# Edits to an antibody Fv against a DUF4178 domain-containing protein

The target was a DUF4178 domain-containing protein from Alteromonadales.

Target sequence (residues named without a prefix): MISENFSWTGSIHLKHDSTVYDLHNDYDFIKFSYDVEKSLIVLEWRKGKYDWVKSELPKTLLLSLFNLEHFGFQPRSSERSFNEDDCLSSFGYLSDDEWCEGQFWVDGDPDDSWHWSLEFESGAELIVSAESAFVKVEP

Starting Fv (heavy chain H: and light chain L:, each numbered sequentially): VH: QITLKESGPTLVKPTQTLTLTCTVSGFSLTAYDVNWIRQPPGKALEWLGVIKLNGRKYYNAAFMSRLTITKDNSKNQVVLTMNNMDPVDTATYYCARLSFGRRGSYTEYWGQGTLVTVSS VL: DIQMTQSPSSLSASVGDRVTITCKASQDIYHLLAWYQQKPGKAPKLLIYDASTRATGVPDRFSGSGYGTDFTFTISSLQPEDIATYFCQQYNSYPFTFGQGTKLEIK

Modelled complex:
Amino acid sequence: MISENFSWTGSIHLKHDSTVYDLHNDYDFIKFSYDVEKSLIVLEWRKGKYDWVKSELPKTLLLSLFNLEHFGFQPRSSERSFNEDDCLSSFGYLSDDEWCEGQFWVDGDPDDSWHWSLEFESGAELIVSAESAFVKVEP
Amino acid sequence: QITLKESGPTLVKPTQTLTLTCTVSGFSLTAYDVNWIRQPPGKALEWLGVIKLNGRKYYNAAFMSRLTITKDNSKNQVVLTMNNMDPVDTATYYCARLSFGRRGSYTEYWGQGTLVTVSS
Amino acid sequence: DIQMTQSPSSLSASVGDRVTITCKASQDIYHLLAWYQQKPGKAPKLLIYDASTRATGVPDRFSGSGYGTDFTFTISSLQPEDIATYFCQQYNSYPFTFGQGTKLEIK
Repeated sequence: MISENFSWTGSIHLKHDSTVYDLHNDYDFIKFSYDVEKSLIVLEWRKGKYDWVKSELPKTLLLSLFNLEHFGFQPRSSERSFNEDDCLSSFGYLSDDEWCEGQFWVDGDPDDSWHWSLEFESGAELIVSAESAFVKVEP
Repeated sequence: QITLKESGPTLVKPTQTLTLTCTVSGFSLTAYDVNWIRQPPGKALEWLGVIKLNGRKYYNAAFMSRLTITKDNSKNQVVLTMNNMDPVDTATYYCARLSFGRRGSYTEYWGQGTLVTVSS
Repeated sequence: DIQMTQSPSSLSASVGDRVTITCKASQDIYHLLAWYQQKPGKAPKLLIYDASTRATGVPDRFSGSGYGTDFTFTISSLQPEDIATYFCQQYNSYPFTFGQGTKLEIK
């Protein structure tokens, strides 16, 4: 999957232009939206309302994944608090061979065929692959 | 009562594979993440990796090439496998459960640990 | 990886003394820091999580403070049973990392 204008750094950071966005501490995950006609999924983060969040940070990060090849969502365990579904715990890569059992890498040289895994503090998980991805930052 | 207990061999030879089993009680492996952490004698703690409630894993890059963590939710077991053991891998190995904090998970409940000695 | 630098590496204090240990992160870890006590031959015991919250059953003399990169652990009045090694740990991002420890001894 080609990241057109951003990169993942570490397990919680997204770098776009010269700015590093903390998707765990400074942003809350809001929703995903699937457009069938465009084969497009959009992931939305919104700036959190926490005392540590800097006021100059943009309000919204939209991550568009074009020509979707795979999308899976596993909701949180019923035994766990649901209040942390909006808190990204970790980003990583999954190889096709590791799809079901999953192990993921945060840094390094992922294969273009590898899936993204987004884990949330609730235990919810998004697994996705597409041809490319693009981030849009909205004030 | 929440408990974790490490079991397996206490002596391995260089190049051999270490397999340790963590048996848990008082919580479900479908609801909580489990770490493996080690401590070489007289040295700092080293985080090896985590297996998450949903079965996803993250390994510390320093050990990733020879480390595997698996679990069996129905048997309440988490298994650490480490290939190609070397004398520098001599350490006390712990399994430990994560607990939920505010926007993060911290290690709260530790097993008693098992000392693994790697020597000829 | 986030490096955790602890100081001092060892210290000696008298019963009743105020003891302070610091931990410095190589990058911002917000509040995502825990403090552990480890006695010889034993597993670590959690004392403080989320930088300042005492774990269940931990005496009030143990406290933590700090945010971002600089964190402080305090024993307000040292007791004989507090002889141990103390560690910080960050859980902001994988891999989780520990400070090298502070060995606390009684004079």

All structures and outcomes described here were computed rather than measured.

## Candidate 1: H:K52R

For the H:K52R variant, the predicted affinity improved greatly over the starting design. The lysine in CDR-H2 had simply rested against E119. Arginine kept that contact, formed a salt bridge with E119 and hydrogen-bonded to the backbone of F120 and E121, while H:Y58 gained a hydrogen bond to E119. The ability of a guanidinium group to engage several acceptors at once probably outweighed its closeness to the positively charged R80. This candidate became the parent sequence.

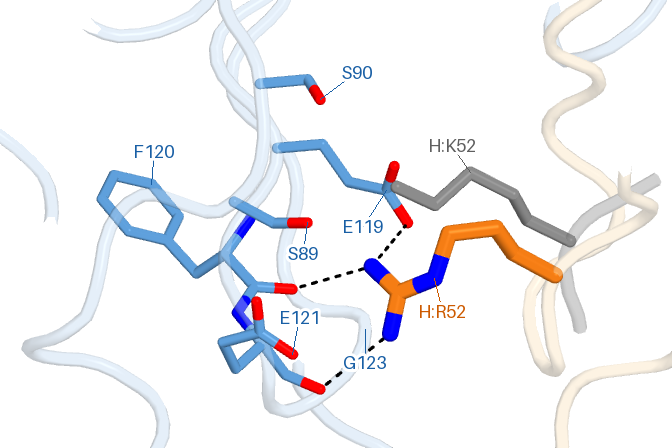
H:K52R is shown with the old side chain in gray, the new one in orange and target residues, including E119, F120 and E121, in blue. Dashes in these pictures mark polar contacts in a single prediction; the text goes by what most predictions agree on, which may be fewer bonds.

## Candidate 2: H:R56L

When H:R56L was introduced, the modelled complex was weaker. In CDR-H2, arginine had lain against L94 and E119 and formed a salt bridge with E125, whereas leucine retained only the E119 contact. The hydrogen bonds from H:R52 to F120 and from H:Y58 to E119 also disappeared, suggesting that the edit both removed a useful charge and unsettled its neighbours. The parent sequence was retained.

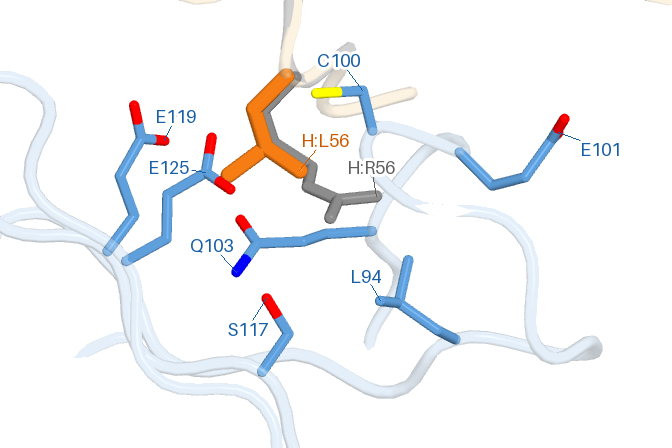
H:R56L is shown beside target residues L94, E119 and E125.

## Candidate 3: H:S28Y

In the predictions, H:S28Y appeared to be neutral. Serine at this CDR-H1 position only grazed E79, and the much larger tyrosine did no more, as would be expected at the edge of an interface. The edit was not carried forward.

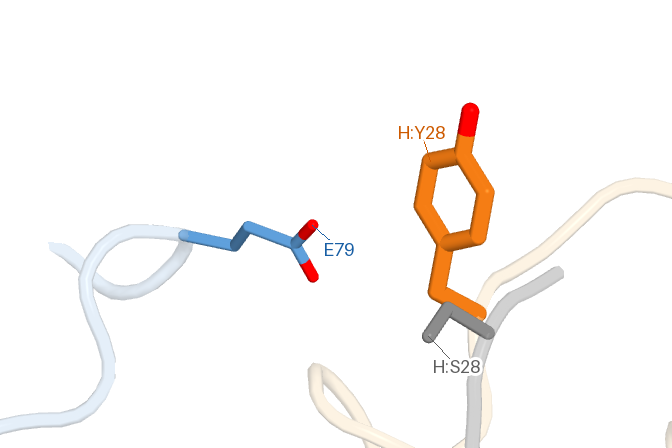
H:S28Y is shown with target residue E79.

## Candidate 4: L:S93I

The L:S93I variant was expected to bind more tightly than the parent sequence. Both serine and isoleucine at this CDR-L3 position sat against I12, and no contacts changed elsewhere. A branched hydrocarbon probably made a better partner for the nonpolar I12 than a small side chain bearing a hydroxyl. The edit joined H:K52R in the parent sequence.

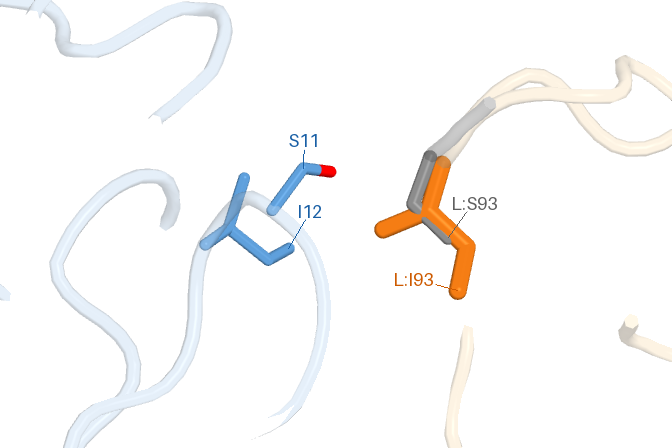
L:S93I is shown near target residues S11 and I12.

## Candidate 5: L:H31I

Computationally, the binder carrying L:H31I bound comparably to the parent sequence. Histidine in CDR-L1 had leaned on the target's W52, and isoleucine took over the same contact. The broad indole surface apparently accepted either a ring or an aliphatic group, and the histidine stayed.

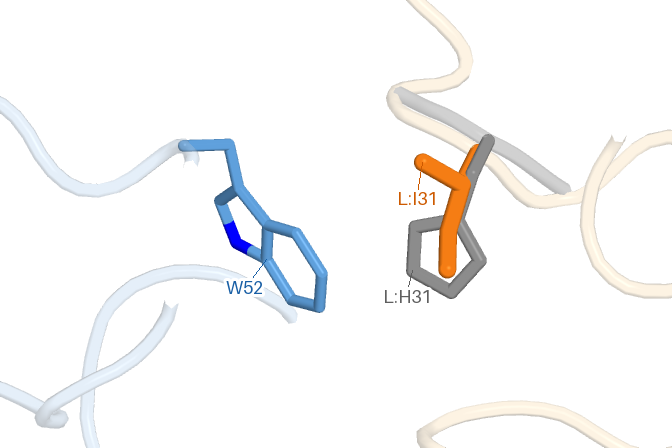
L:H31I is shown beside target residue W52.

## Candidate 6: H:R103W

With H:R103W, the computed affinity declined. This CDR-H3 arginine had formed salt bridges with D28 and D86, hydrogen-bonded to Y50 and the backbone of H24 and Y27, and nestled against Y50, W52 and C87. Tryptophan preserved only the main-chain hydrogen bond to H24 and the packing against Y50 and W52.

The neighbouring H:R102 picked up interactions with Y50 and D86, but these apparently did not make up for placing a neutral ring in an acidic site. The edit was set aside.

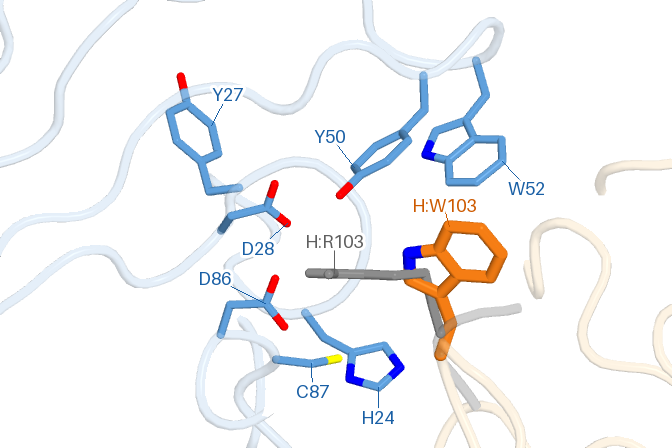
H:R103W is shown among target residues H24, Y27, D28, Y50, W52, D86 and C87.

## Candidate 7: H:Y58H

Introducing H:Y58H made the predicted complex tighter. Tyrosine in CDR-H2 had packed against S90, F104 and E119 and hydrogen-bonded to E119; histidine kept only the hydrogen bond. Nearby, H:R56 gained a contact with C100 and H:N54 lost its hydrogen bond to E119. The smaller ring may have fitted more easily beside the glutamate, although the contacts do not clearly explain the gain. The edit was added to the parent sequence.

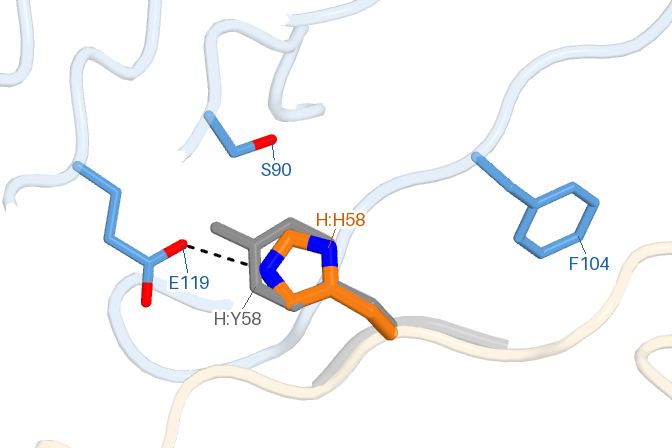
H:Y58H is shown with target residues S90, F104 and E119.

## Candidate 8: H:R52Y

According to the calculations, H:R52Y appeared to compromise binding severely. Tyrosine still touched E119 and made a hydrogen bond to S90, but it lacked arginine's salt bridge and its bonds to the F120 and E121 backbone. H:L53 also lost contact with S122 and G123, and H:N54 lost its hydrogen bond to G123. A neutral phenol seemed unable to anchor this part of CDR-H2, despite a new salt bridge between H:D33 and R80. Arginine was retained.

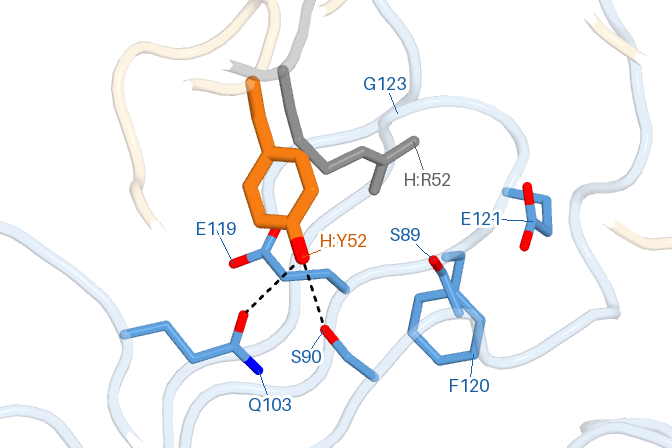
H:R52Y is shown near target residues S90, E119, F120 and E121.

## Candidate 9: H:K57H

The H:K57H variant was expected to bind about as tightly as the parent sequence. Lysine in CDR-H2 had formed a salt bridge with E101, whereas histidine made no lasting contact with the target. Either that bridge contributed little, or a restored hydrogen bond between H:N54 and E119 offset its loss. The parent sequence was unchanged.

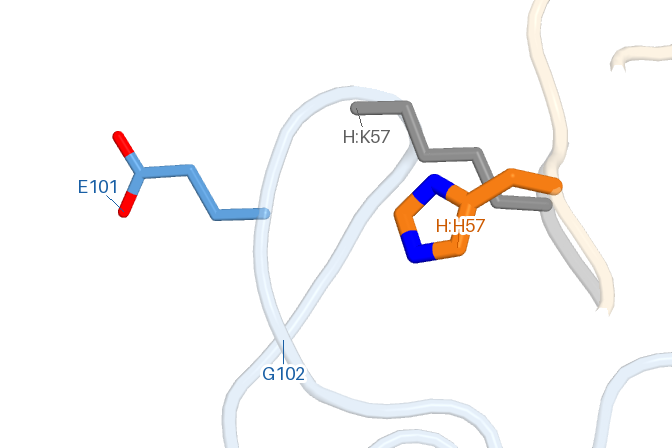
H:K57H is shown beside target residues E101 and G102.

## Candidate 10: H:S28G

As modelled, the binder carrying H:S28G bound on a par with the parent sequence. Glycine gave up serine's glancing contact with E79 and had no persistent partner of its own. Together with the tyrosine result, this suggested that side-chain size mattered little at this CDR-H1 position. Serine remained in place.

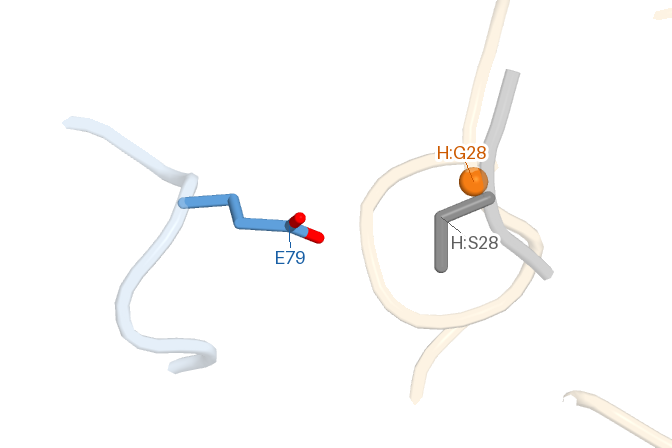
H:S28G is shown with target residue E79.

## Candidate 11: H:L53W

For the H:L53W variant, the predicted affinity fell sharply. Leucine in CDR-H2 had fitted against R80, S122 and G123. Tryptophan kept these partners, reached R76 and S77, and hydrogen-bonded to the S122 backbone.

Those additions do not explain the decline, but contacts also shifted elsewhere: H:N54 no longer packed against G123, and H:F100 exchanged E84 and E121 for R80. The bulky indole may therefore have pushed the surrounding loops into a less favourable arrangement. The edit was not kept.

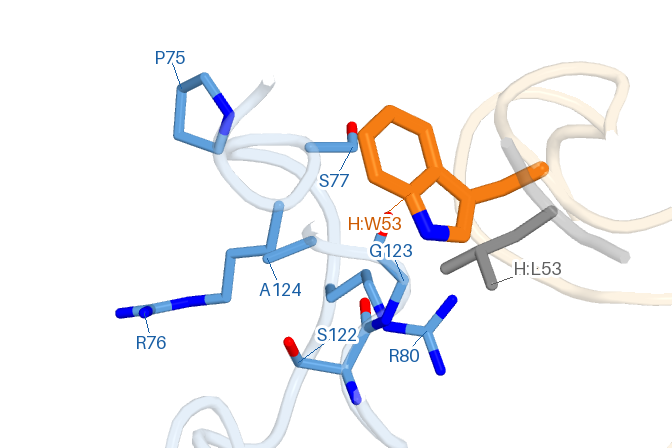
H:L53W is shown among target residues R76, S77, R80, S122 and G123.

## Candidate 12: H:R52K

When H:R52K restored the starting lysine, the modelled complex was much weaker. Lysine merely brushed S89 and E119, without arginine's salt bridge or its hydrogen bonds to the F120 and E121 backbone. Main-chain bonds from H:T30 to S77 and from H:A31 to R80 were lost as well. Positive charge alone thus seemed insufficient, and both the lysine and tyrosine results pointed to the guanidinium group's shape and hydrogen bonding. The parent sequence kept H:R52.

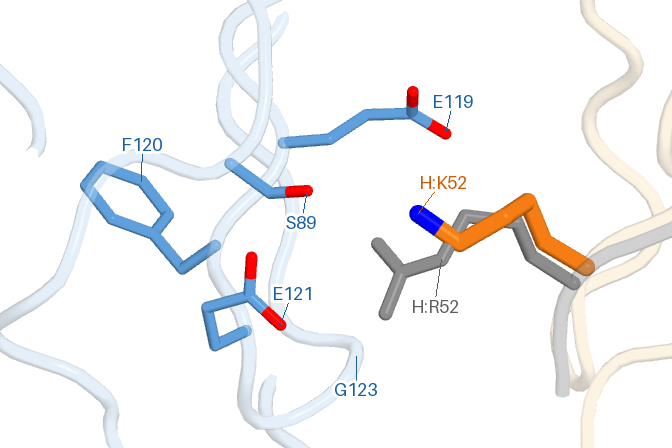
H:R52K is shown near target residues S89, E119, F120 and E121.

## Candidate 13: H:N54S

In the models, H:N54S appeared to leave binding largely unaffected. Asparagine in CDR-H2 had rested on G123 and hydrogen-bonded to its backbone, while the shorter serine only skimmed Q74, E119 and G123. That bond may have offered little advantage over hydrogen bonding to water. The edit was not adopted.

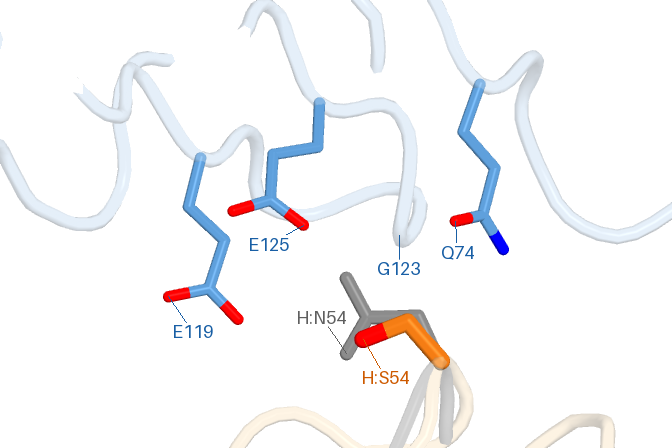
H:N54S is shown with target residues Q74, E119 and G123.

## Candidate 14: L:Y30N

The L:Y30N variant was predicted to hold the target about as firmly as the parent sequence did. Tyrosine in CDR-L1 had spread across D22, N25, D26 and W52 and hydrogen-bonded to D26; asparagine touched only N25. Meanwhile, H:R102 gained a salt bridge with D51 and a contact with W52, which may have compensated. The parent sequence kept its tyrosine.

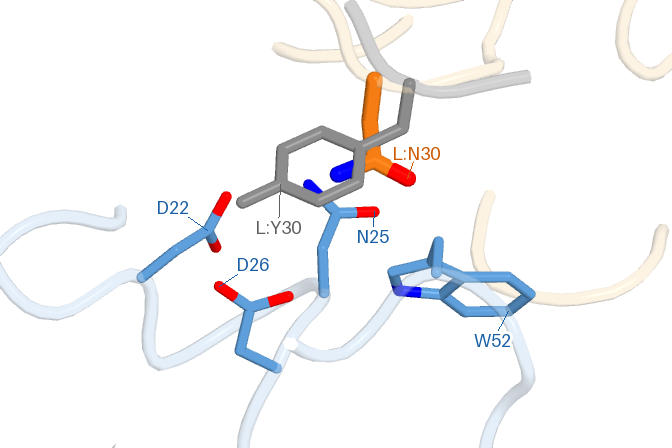
L:Y30N is shown beside target residues D22, N25, D26 and W52.

## The design combining H:K52R, H:Y58H and L:S93I

The best design overall was candidate 7, which carried H:K52R, H:Y58H and L:S93I. It was predicted to bind far better than the starting Fv, and its interface was modelled with confidence.

Final sequence: VH: QITLKESGPTLVKPTQTLTLTCTVSGFSLTAYDVNWIRQPPGKALEWLGVIRLNGRKHYNAAFMSRLTITKDNSKNQVVLTMNNMDPVDTATYYCARLSFGRRGSYTEYWGQGTLVTVSS VL: DIQMTQSPSSLSASVGDRVTITCKASQDIYHLLAWYQQKPGKAPKLLIYDASTRATGVPDRFSGSGYGTDFTFTISSLQPEDIATYFCQQYNIYPFTFGQGTKLEIK

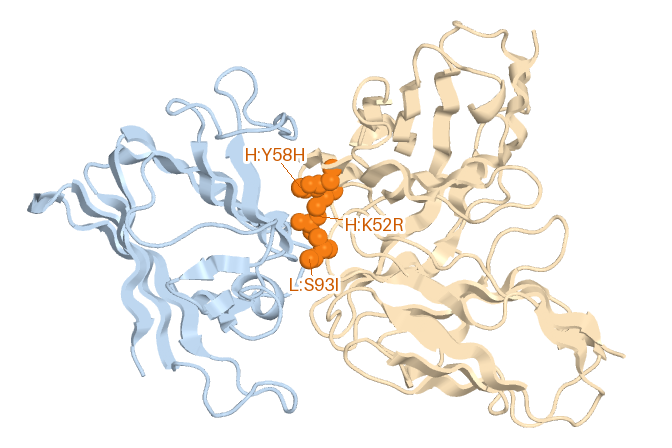
The whole final complex is shown with the target in pale blue, the binder in pale orange and the side chains changed by H:K52R, H:Y58H and L:S93I as orange spheres.

The predictions favoured a binder that met this largely acidic surface with well-placed arginines. H:R52 was the clearest case, engaging E119 and the adjacent backbone, while H:R56 paired with E125 and H:R103 with D28 and D86. Around these anchors, the models preferred a compact hydrogen-bonding ring at H:58 facing E119, a medium-sized aliphatic side chain at H:53 against R80, S122 and G123, and a hydrophobic side chain at L:93 against I12.

The substitutions tried at H:28, H:54, H:57, L:30 and L:31 made little predicted difference, even where a salt bridge or hydrogen bond was lost. The predictions argued against lysine or tyrosine at H:52, against exchanging the arginines at H:56 and H:103 for uncharged hydrophobic residues, and against enlarging H:53 to tryptophan, even though it touched more of the target.